Designing a nanobody against a Motilimonas DUF5062 family protein

Target, a DUF5062 family protein from Motilimonas: MKKVKNEAQLLKKALEIGLKYAAQRGYGQLEKYVTQKDKVEVVYRLLVQDKQITPLPADKEDSQQLKHKLIIWISKMLPADHELLK

Starting nanobody: QVQLQESGGGLEQPGGSLRLSCATSGVSSRIFFDGWYRQAPGKQRELVATFGSGGTTNYADFVEGRFTISRDNAKNTVYLQMNGLRPEDTAVYYCHALLYNYGTGRIGEYWGQGTQVTVSS

This is the structural model for those sequences.
């Protein structure tokens, strides 16, 4: 398992960007209606559906693994010199 | 195939009550939120109430405490208890959900066919 610096801040950024992505797909009310835990799952499912990330095995879809997939995804999407990647 | 089926609409007098139901059937799925929209003739579809994933409820301002959304997870059914009905509540009421379909592996929004609520003037 790869350790990633600033994981909490990266997760926050991943949800920020992921929810904007979801809003562009028509799911713009997630902030009001969905818990933080379930926002992670919704973003994860959308990214898998749109082939932006590969799915975890079904028996590995626990909350921490979903968060980690989003952290890795956002780490690849941010500019290489972004402060959260240092 | 996921299906949302509304029931409980009908004709009521002002001040009366109706209870709408929306059952989700057809596949194993996880509902992230569901709820109710309405559309009166010549108007845009508007949100009425939402039951969120953590059990949080949200209501449009025009509800003014008259409607209550609830959910029976064992039946995969969301309800809208409508009290204090007014003629301006006349509309087709649509069930709406964001869900993940375990059978297809897809997440998406689903809509019911609508149920007519008519409140006499």
């Amino acid at each position: 398992m790869k350790k990633v610096k600033n994981e909490a801040q990266l997760l926050k950024k991943a949800l920020e960007i992921g929810l904007k992505y979801a809003a562009q797909r028509g799911y713009g009310q997630l902030e009001k209606y969905v818990t933080q835990k379930d926002k992670v799952e919704v973003v994860y499912r959308l990214l898998v559906q749109d082939k932006q990330i590969t799915p975890l095995p079904a028996d590995k879809e626990d909350s921490q693994q979903l968060k980690h997939k989003l952290i890795i995804w956002i780490s690849k999407m941010l500019p290489a010199d972004h402060e959260l990647l240092k | 195939q996921v299906q949302l089926q509304e029931s409980g609409g009908g004709l009521e007098q002002p001040g009366g009550s109706l209870r709408l139901s929306c059952a989700t059937s057809g596949v194993s799925s996880r509902i992230f939120f569901d709820g109710w929209y309405r559309q009166a003739p010549g108007k845009q579809r508007e949100l009425v109430a939402t039951f969120g994933s953590g059990g949080t409820t949200n209501y449009a301002d025009f509800v003014e405490g008259r409607f209550t959304i609830s959910r029976d997870n064992a039946k995969n059914t969301v309800y809208l208890q409508m009290n204090g009905l007014r003629p301006e509540d006349t509309a087709v009421y649509y069930c709406h959900a964001l869900l993940y379909n375990y059978g297809t592996g897809r997440i998406g929004e689903y809509w019911g066919q609508g149920t007519q609520v008519t409140v006499s003037s």

The site combines the target's acidic D38 and E41, aromatic Y27 and Y33, aliphatic L30, V34, V42 and L46, and polar neighbours such as K32, T35, R45 and Q49. At the start, the binder's CDR1 meets the acidic pair and nearby nonpolar surface, CDR2 gathers around target Y33, and CDR3 covers target Y27 and the helix from V42 to Q49.

Numbering is sequential along each chain rather than by an antibody scheme, and residues below are the binder's unless called the target's. All structures and binding effects here are computed, and none has been checked by experiment.

Mutant 1. Q: How do R30N, R106E, I107V and E109W alter the way the binder recognises the target? A: Predicted recognition worsens greatly, so the starting design stays. In that design, R30 forms salt bridges with target D38 and E41, R106 rests on target Q49, I107 lies against target V42, R45 and L46, and E109 meets target Y27. The mutant cannot be placed reliably. Losing the positive charge at 30 is a plausible cost, but any of the swaps could contribute.

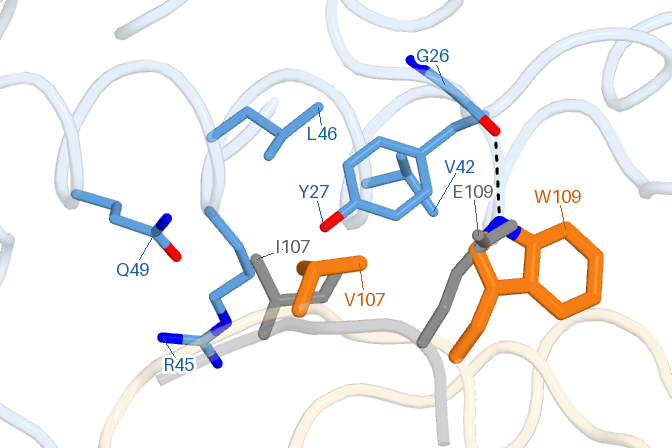
I107V and E109W near target Y27, V42, R45, L46 and Q49, with old side chains gray, new ones orange and target residues blue. Throughout, dashed lines are the polar contacts of just the one model drawn; the text counts only contacts that most of the models share.

Mutant 2. Q: What is the expected binding outcome of F32V and R106K relative to the best design so far? A: Likely severely impaired, and neither swap is kept. F32 spreads across target D38, E41 and V42, while R106 leans on target Q49. No dependable complex emerges for the mutant. Lysine preserves the charge, whereas valine gives up a broad ring, making F32V the likelier culprit, though it is not tested alone.

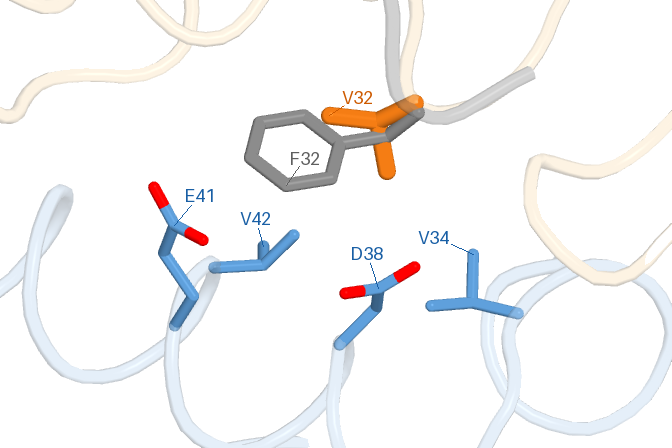
F32V, overlaid on the earlier design's pose, beside target V34, D38, E41 and V42.

Mutant 3. Q: Does the R106F, G108L mutant bind less or more avidly than the best design so far? A: Far less avidly, by prediction, so it is set aside. Beforehand, R106 contacts target Q49 and G108 only grazes target Y27; afterwards, the binder's position is uncertain. Glycine takes little room and allows unusual backbone angles, so leucine may crowd or reshape CDR3.

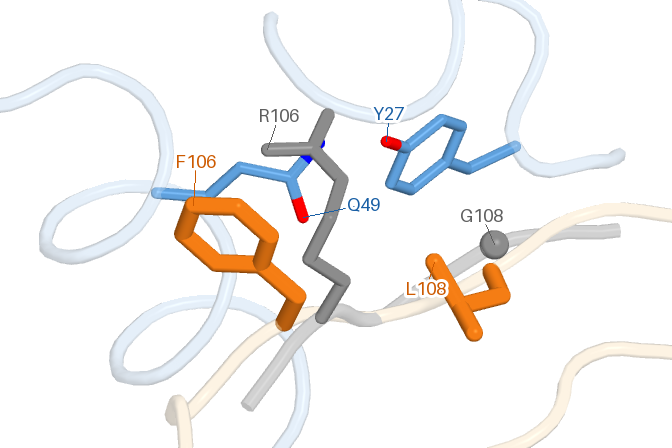
R106F and G108L with target Y27 and Q49.

Mutant 4. Q: Judge the R30K, I107L mutant: does binding drop? A: No, predicted binding climbs, and both swaps are carried forward. K30 keeps arginine's salt bridges to target D38 and E41, as suits a positive side chain facing two acids. L107 retains the contact with target L46 and the hydrogen bond from its own backbone to target Q49, but loses isoleucine's packing against target V42 and R45. These contacts do not explain the gain.

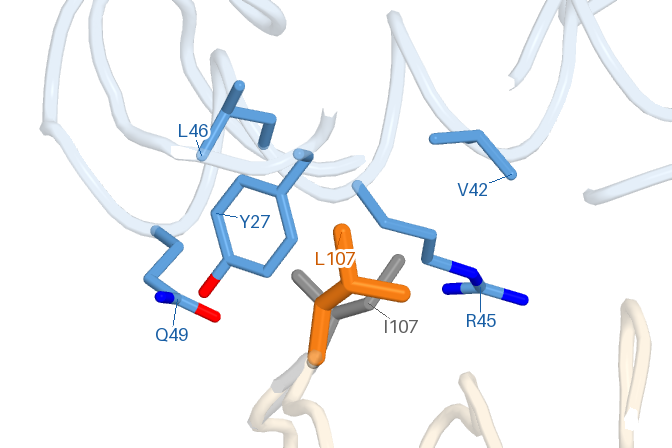
I107L among target Y27, V42, R45, L46 and Q49.

Mutant 5. Q: Does binding get worse or better with K30R, G52F, N58V and E109H? A: Much worse, the prediction says, and the swaps are dropped. K30 pairs with the target's acids, G52 skims target Y33, N58 sits against that same ring, and E109 touches target Y27. The mutant has no trustworthy binding pose. Arginine already makes the salt bridges in the starting design, so suspicion falls more on the other swaps, particularly the bulk added at 52.

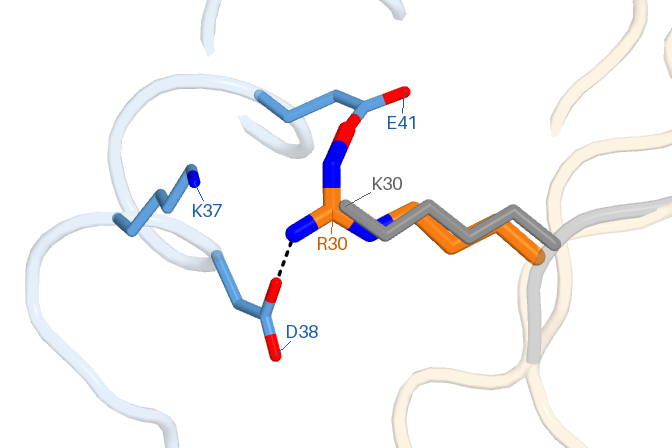
K30R near target K37, D38 and E41.

Mutant 6. Q: How do L107T and G108I alter recognition of the target? A: Modelled recognition worsens sharply, so L107 and G108 remain. L107 offers a nonpolar surface to target L46, and G108 lies just within reach of target Y27. The new contacts cannot be read with confidence. Threonine is shorter and more polar than leucine, and both replacements branch close to the backbone, which may distort the segment that bonds to target Q49.

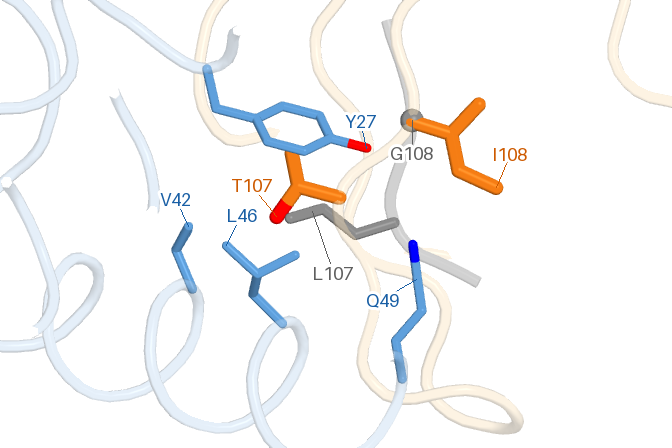
L107T and G108I, overlaid on the earlier design's pose, with target Y27, V42, L46 and Q49.

Mutant 7. Q: What binding outcome is expected for F33G and R106Y relative to the best design so far? A: Likely impaired, and the pair is not adopted. Binder F33 nestles against target L30, Y33 and V34, whereas glycine only brushes target Y33. Packing also disappears between S53 and target D38, and between N58 and target Y33. Since Y106 meets target Q49 as arginine does, the missing ring at 33 is the more probable cause.

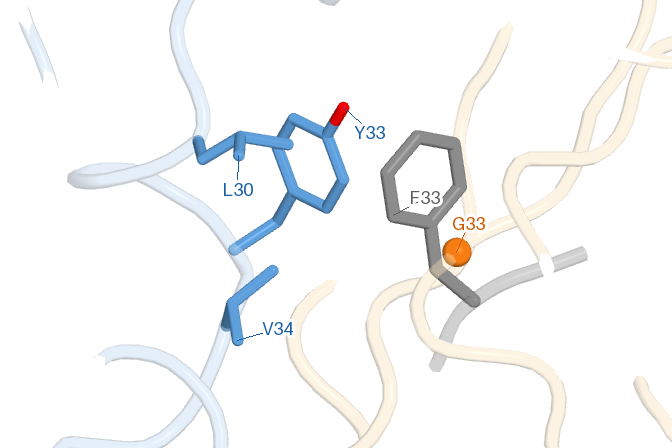
F33G facing target L30, Y33 and V34.

Mutant 8. Q: Does the F33Y, N58Y mutant bind less or more avidly than the best design so far? A: More avidly, as modelled, and both swaps are kept. Binder Y33 holds on to target Y33 and V34, though phenylalanine's contact with target L30 goes. Where N58 meets only target Y33, Y58 also lies along target K32 and hydrogen-bonds to its backbone. Broader aromatic coverage around target Y33 may account for the gain, but neither swap can be credited alone.

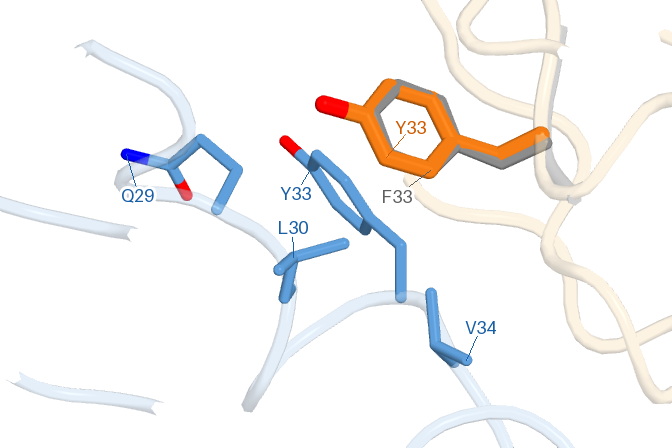
F33Y beside target Q29, L30, Y33 and V34.

Mutant 9. Q: Judge the Y33D, S53D, G105R, R106G mutant: does binding drop? A: Yes, computed binding drops steeply, and nothing is retained. Binder Y33 covers target Y33 and V34, while S53 hydrogen-bonds to target D38 and the backbone of target Y33 and T35. R106 and, faintly, G105 touch target Q49. The mutant finds no convincing placement. Its aspartates plausibly sacrifice ring packing and bring negative charge too close to target D38.

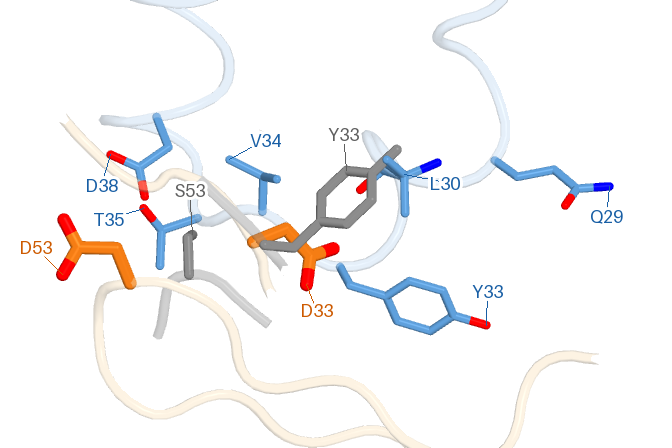
S53D and Y33D near target L30, Y33, V34, T35 and D38.

Mutant 10. Q: Does binding get worse or better with N101D, G105S, R106Y and E109H? A: Better, most likely, according to the prediction, and all four swaps go forward. H109 keeps glutamate's contact with target Y27 and adds a hydrogen bond to the backbone of target G26. Position 101 still has no steady partner, 105 still grazes target Q49, and 106 still rests on it. Elsewhere, L107 gains packing against target R45 and L46, while L98 loses contact with target L30. Histidine can donate a hydrogen bond where charged glutamate cannot, an appealing explanation that this mutant does not isolate.

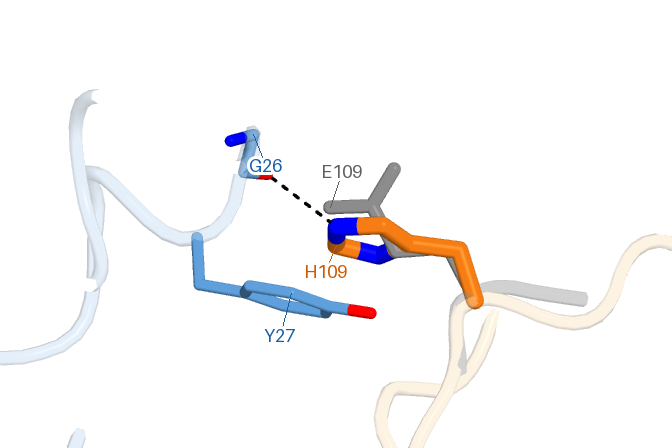
E109H next to target G26 and Y27.

Mutant 11. Q: How do K30R, Y58W, S105N and L107Y alter recognition? A: Predicted recognition worsens greatly, leaving the best design so far in place. R30 keeps the salt bridges, W58 still meets target K32 and Y33, and N105 stays at the edge of target Q49. Y107 adds packing against target V42 and a hydrogen bond to its backbone, but lacks the bond from leucine's backbone to target Y27. H109 also loses its bond to target G26, L98 its packing with target Y27, and F32 its packing with target D38. The larger ring at 107 may make its contacts at its neighbours' expense.

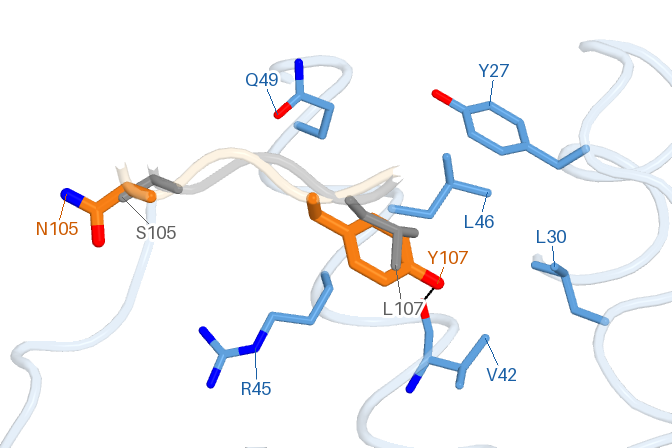
L107Y and S105N among target Y27, L30, V42, R45, L46 and Q49.

Mutant 12. Q: What is the expected binding outcome of G103S and T104V relative to the best design so far? A: Likely comparable, and the swaps are not taken up. Neither position contacts the target steadily before or after, which suggests that this stretch of CDR3 tolerates modest changes.

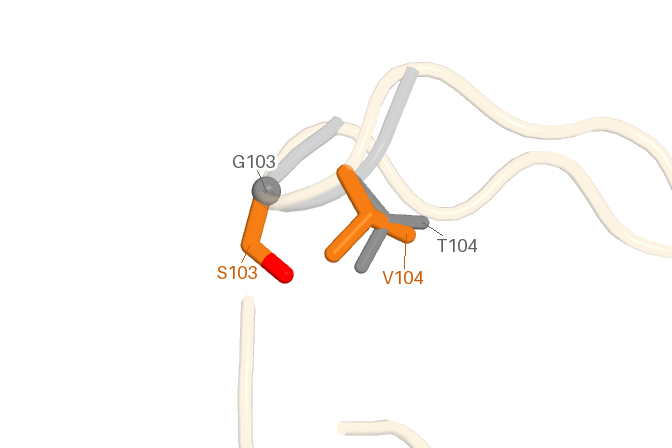
G103S and T104V, with no target residue close enough to be drawn.

Mutant 13. Q: Does the G54S, L107V mutant bind less or more avidly than the best design so far? A: Far less avidly, by prediction, so it is discarded. G54 hardly reaches target T35, whereas S54 contacts target V34 and T35 and hydrogen-bonds to the backbone of target Y33. V107 keeps its backbone bonds and the contact with target R45, but trades target L46 for packing against target Y27 and Q49. Binder Y33 and T56 gain contacts, yet K30 loses its salt bridge to target E41, and binder Y33 and S53 both leave target V34. The interface seems to shift, with the new contacts failing to repay those lost.

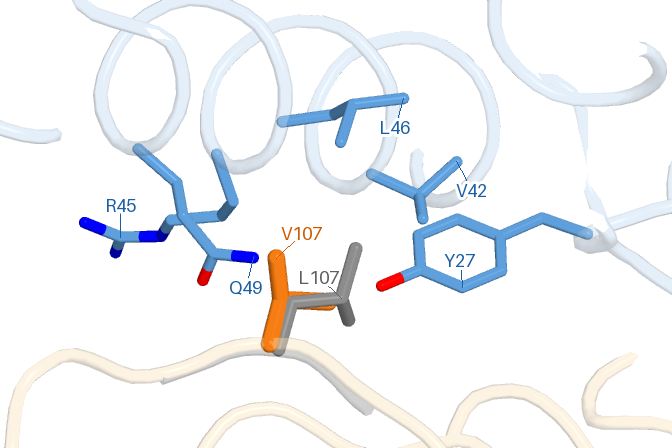
L107V with target Y27, V42, R45, L46 and Q49.

Mutant 14. Q: Judge the Y100D, Y102E mutant: does binding drop? A: Yes, modelled binding drops heavily, and both tyrosines stay. Y100 lies against target R45, and Y102 lightly touches target E41 and R45. Acids might seem natural partners for arginine, but the mutant yields no reliable complex. Ring packing may matter more here than charge pairing, and target E41 could repel the new carboxylates.

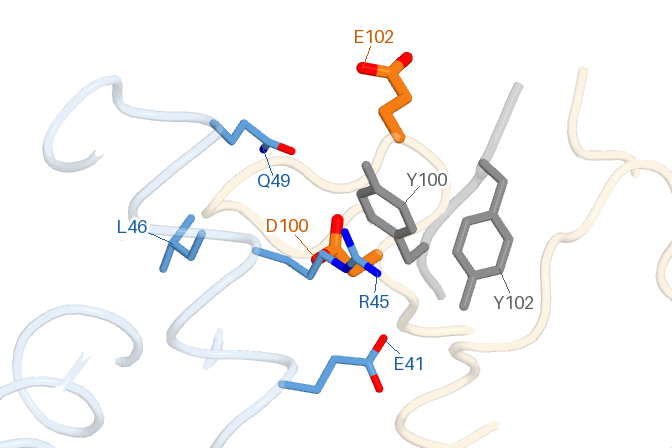
Y100D and Y102E, overlaid on the earlier design's pose, near target E41, R45, L46 and Q49.

Mutant 15. Q: Does binding get worse or better with F32H, S53D, Y100V and Y106F? A: It is expected to get much worse, and none of the swaps is kept. They alter F32 over target D38, E41 and V42, the hydrogen-bonding S53, Y100 on target R45, and Y106 on target Q49. The resulting pose is too uncertain to interpret. As in mutant 9, D53 may be repelled by target D38, although a more polar ring at 32 or the lost ring at 100 could also hurt.

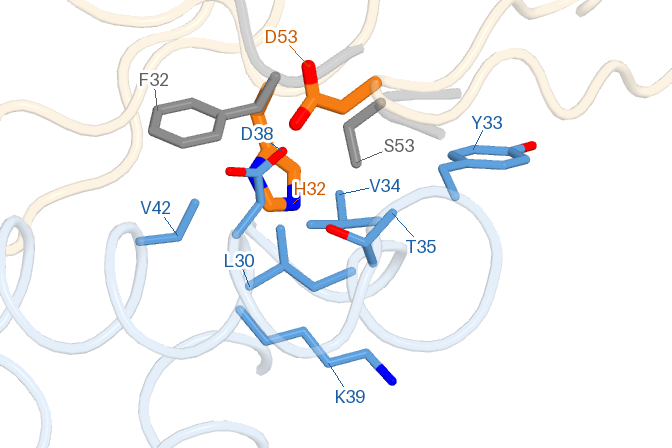
F32H and S53D, overlaid on the earlier design's pose, near target Y33, V34, T35, D38 and V42.

Mutant 16. Q: How do G52F and Y102F alter recognition? A: Computed recognition worsens severely, and both swaps are rejected. G52 has only glancing contact with target Y33, as does Y102 with target E41 and R45. The mutant settles into no clear binding position. Y102F removes only a hydroxyl, while G52F, also present in mutant 5, adds a whole ring beside S53, so crowding at 52 is the more plausible cause.

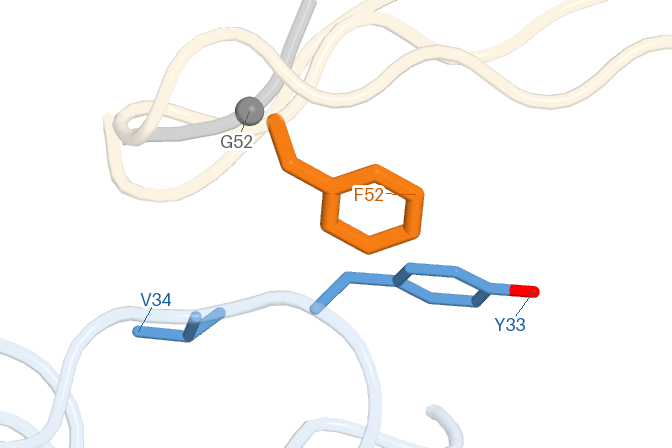
G52F beside target Y33 and V34.

The overall best is mutant 10, which is predicted to bind far better than the start and has a confidently modelled interface. It carries R30K, F33Y, N58Y, N101D, G105S, R106Y, I107L and E109H.

Final nanobody: QVQLQESGGGLEQPGGSLRLSCATSGVSSKIFYDGWYRQAPGKQRELVATFGSGGTTYYADFVEGRFTISRDNAKNTVYLQMNGLRPEDTAVYYCHALLYDYGTSYLGHYWGQGTQVTVSS

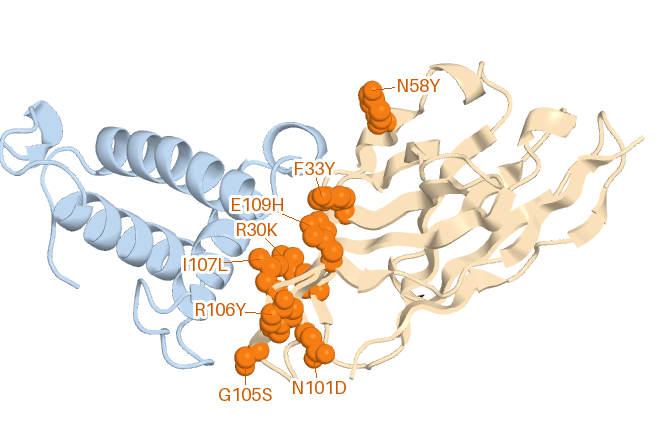
The final complex, with the target pale blue, the binder pale orange and side chains that differ from the start as orange spheres.

For this target, the predictions favour a positive side chain at binder position 30, lysine in the best design, facing target D38 and E41, with F32 covering those acids and target V42. They favour tyrosines at 33 and 58, which join T50 around target Y33, and a small, neutral hydrogen-bonding serine at 53. In CDR3, they favour Y100 against target R45, and leucine at 107, reaching target L46 while its backbone bonds to target Y27 and Q49. L98 and H109 cover target Y27, with the histidine also bonding to target G26. Either arginine or tyrosine at 106 can rest on target Q49.

The predictions disfavour designs that put acids at 33, 53, 100 or 102, remove the rings at 32, 33 or 100, replace G52 or G108 with bulky residues, or place valine, threonine or tyrosine at 107. Because every mutant combines swaps, each of these single-position preferences remains an inference.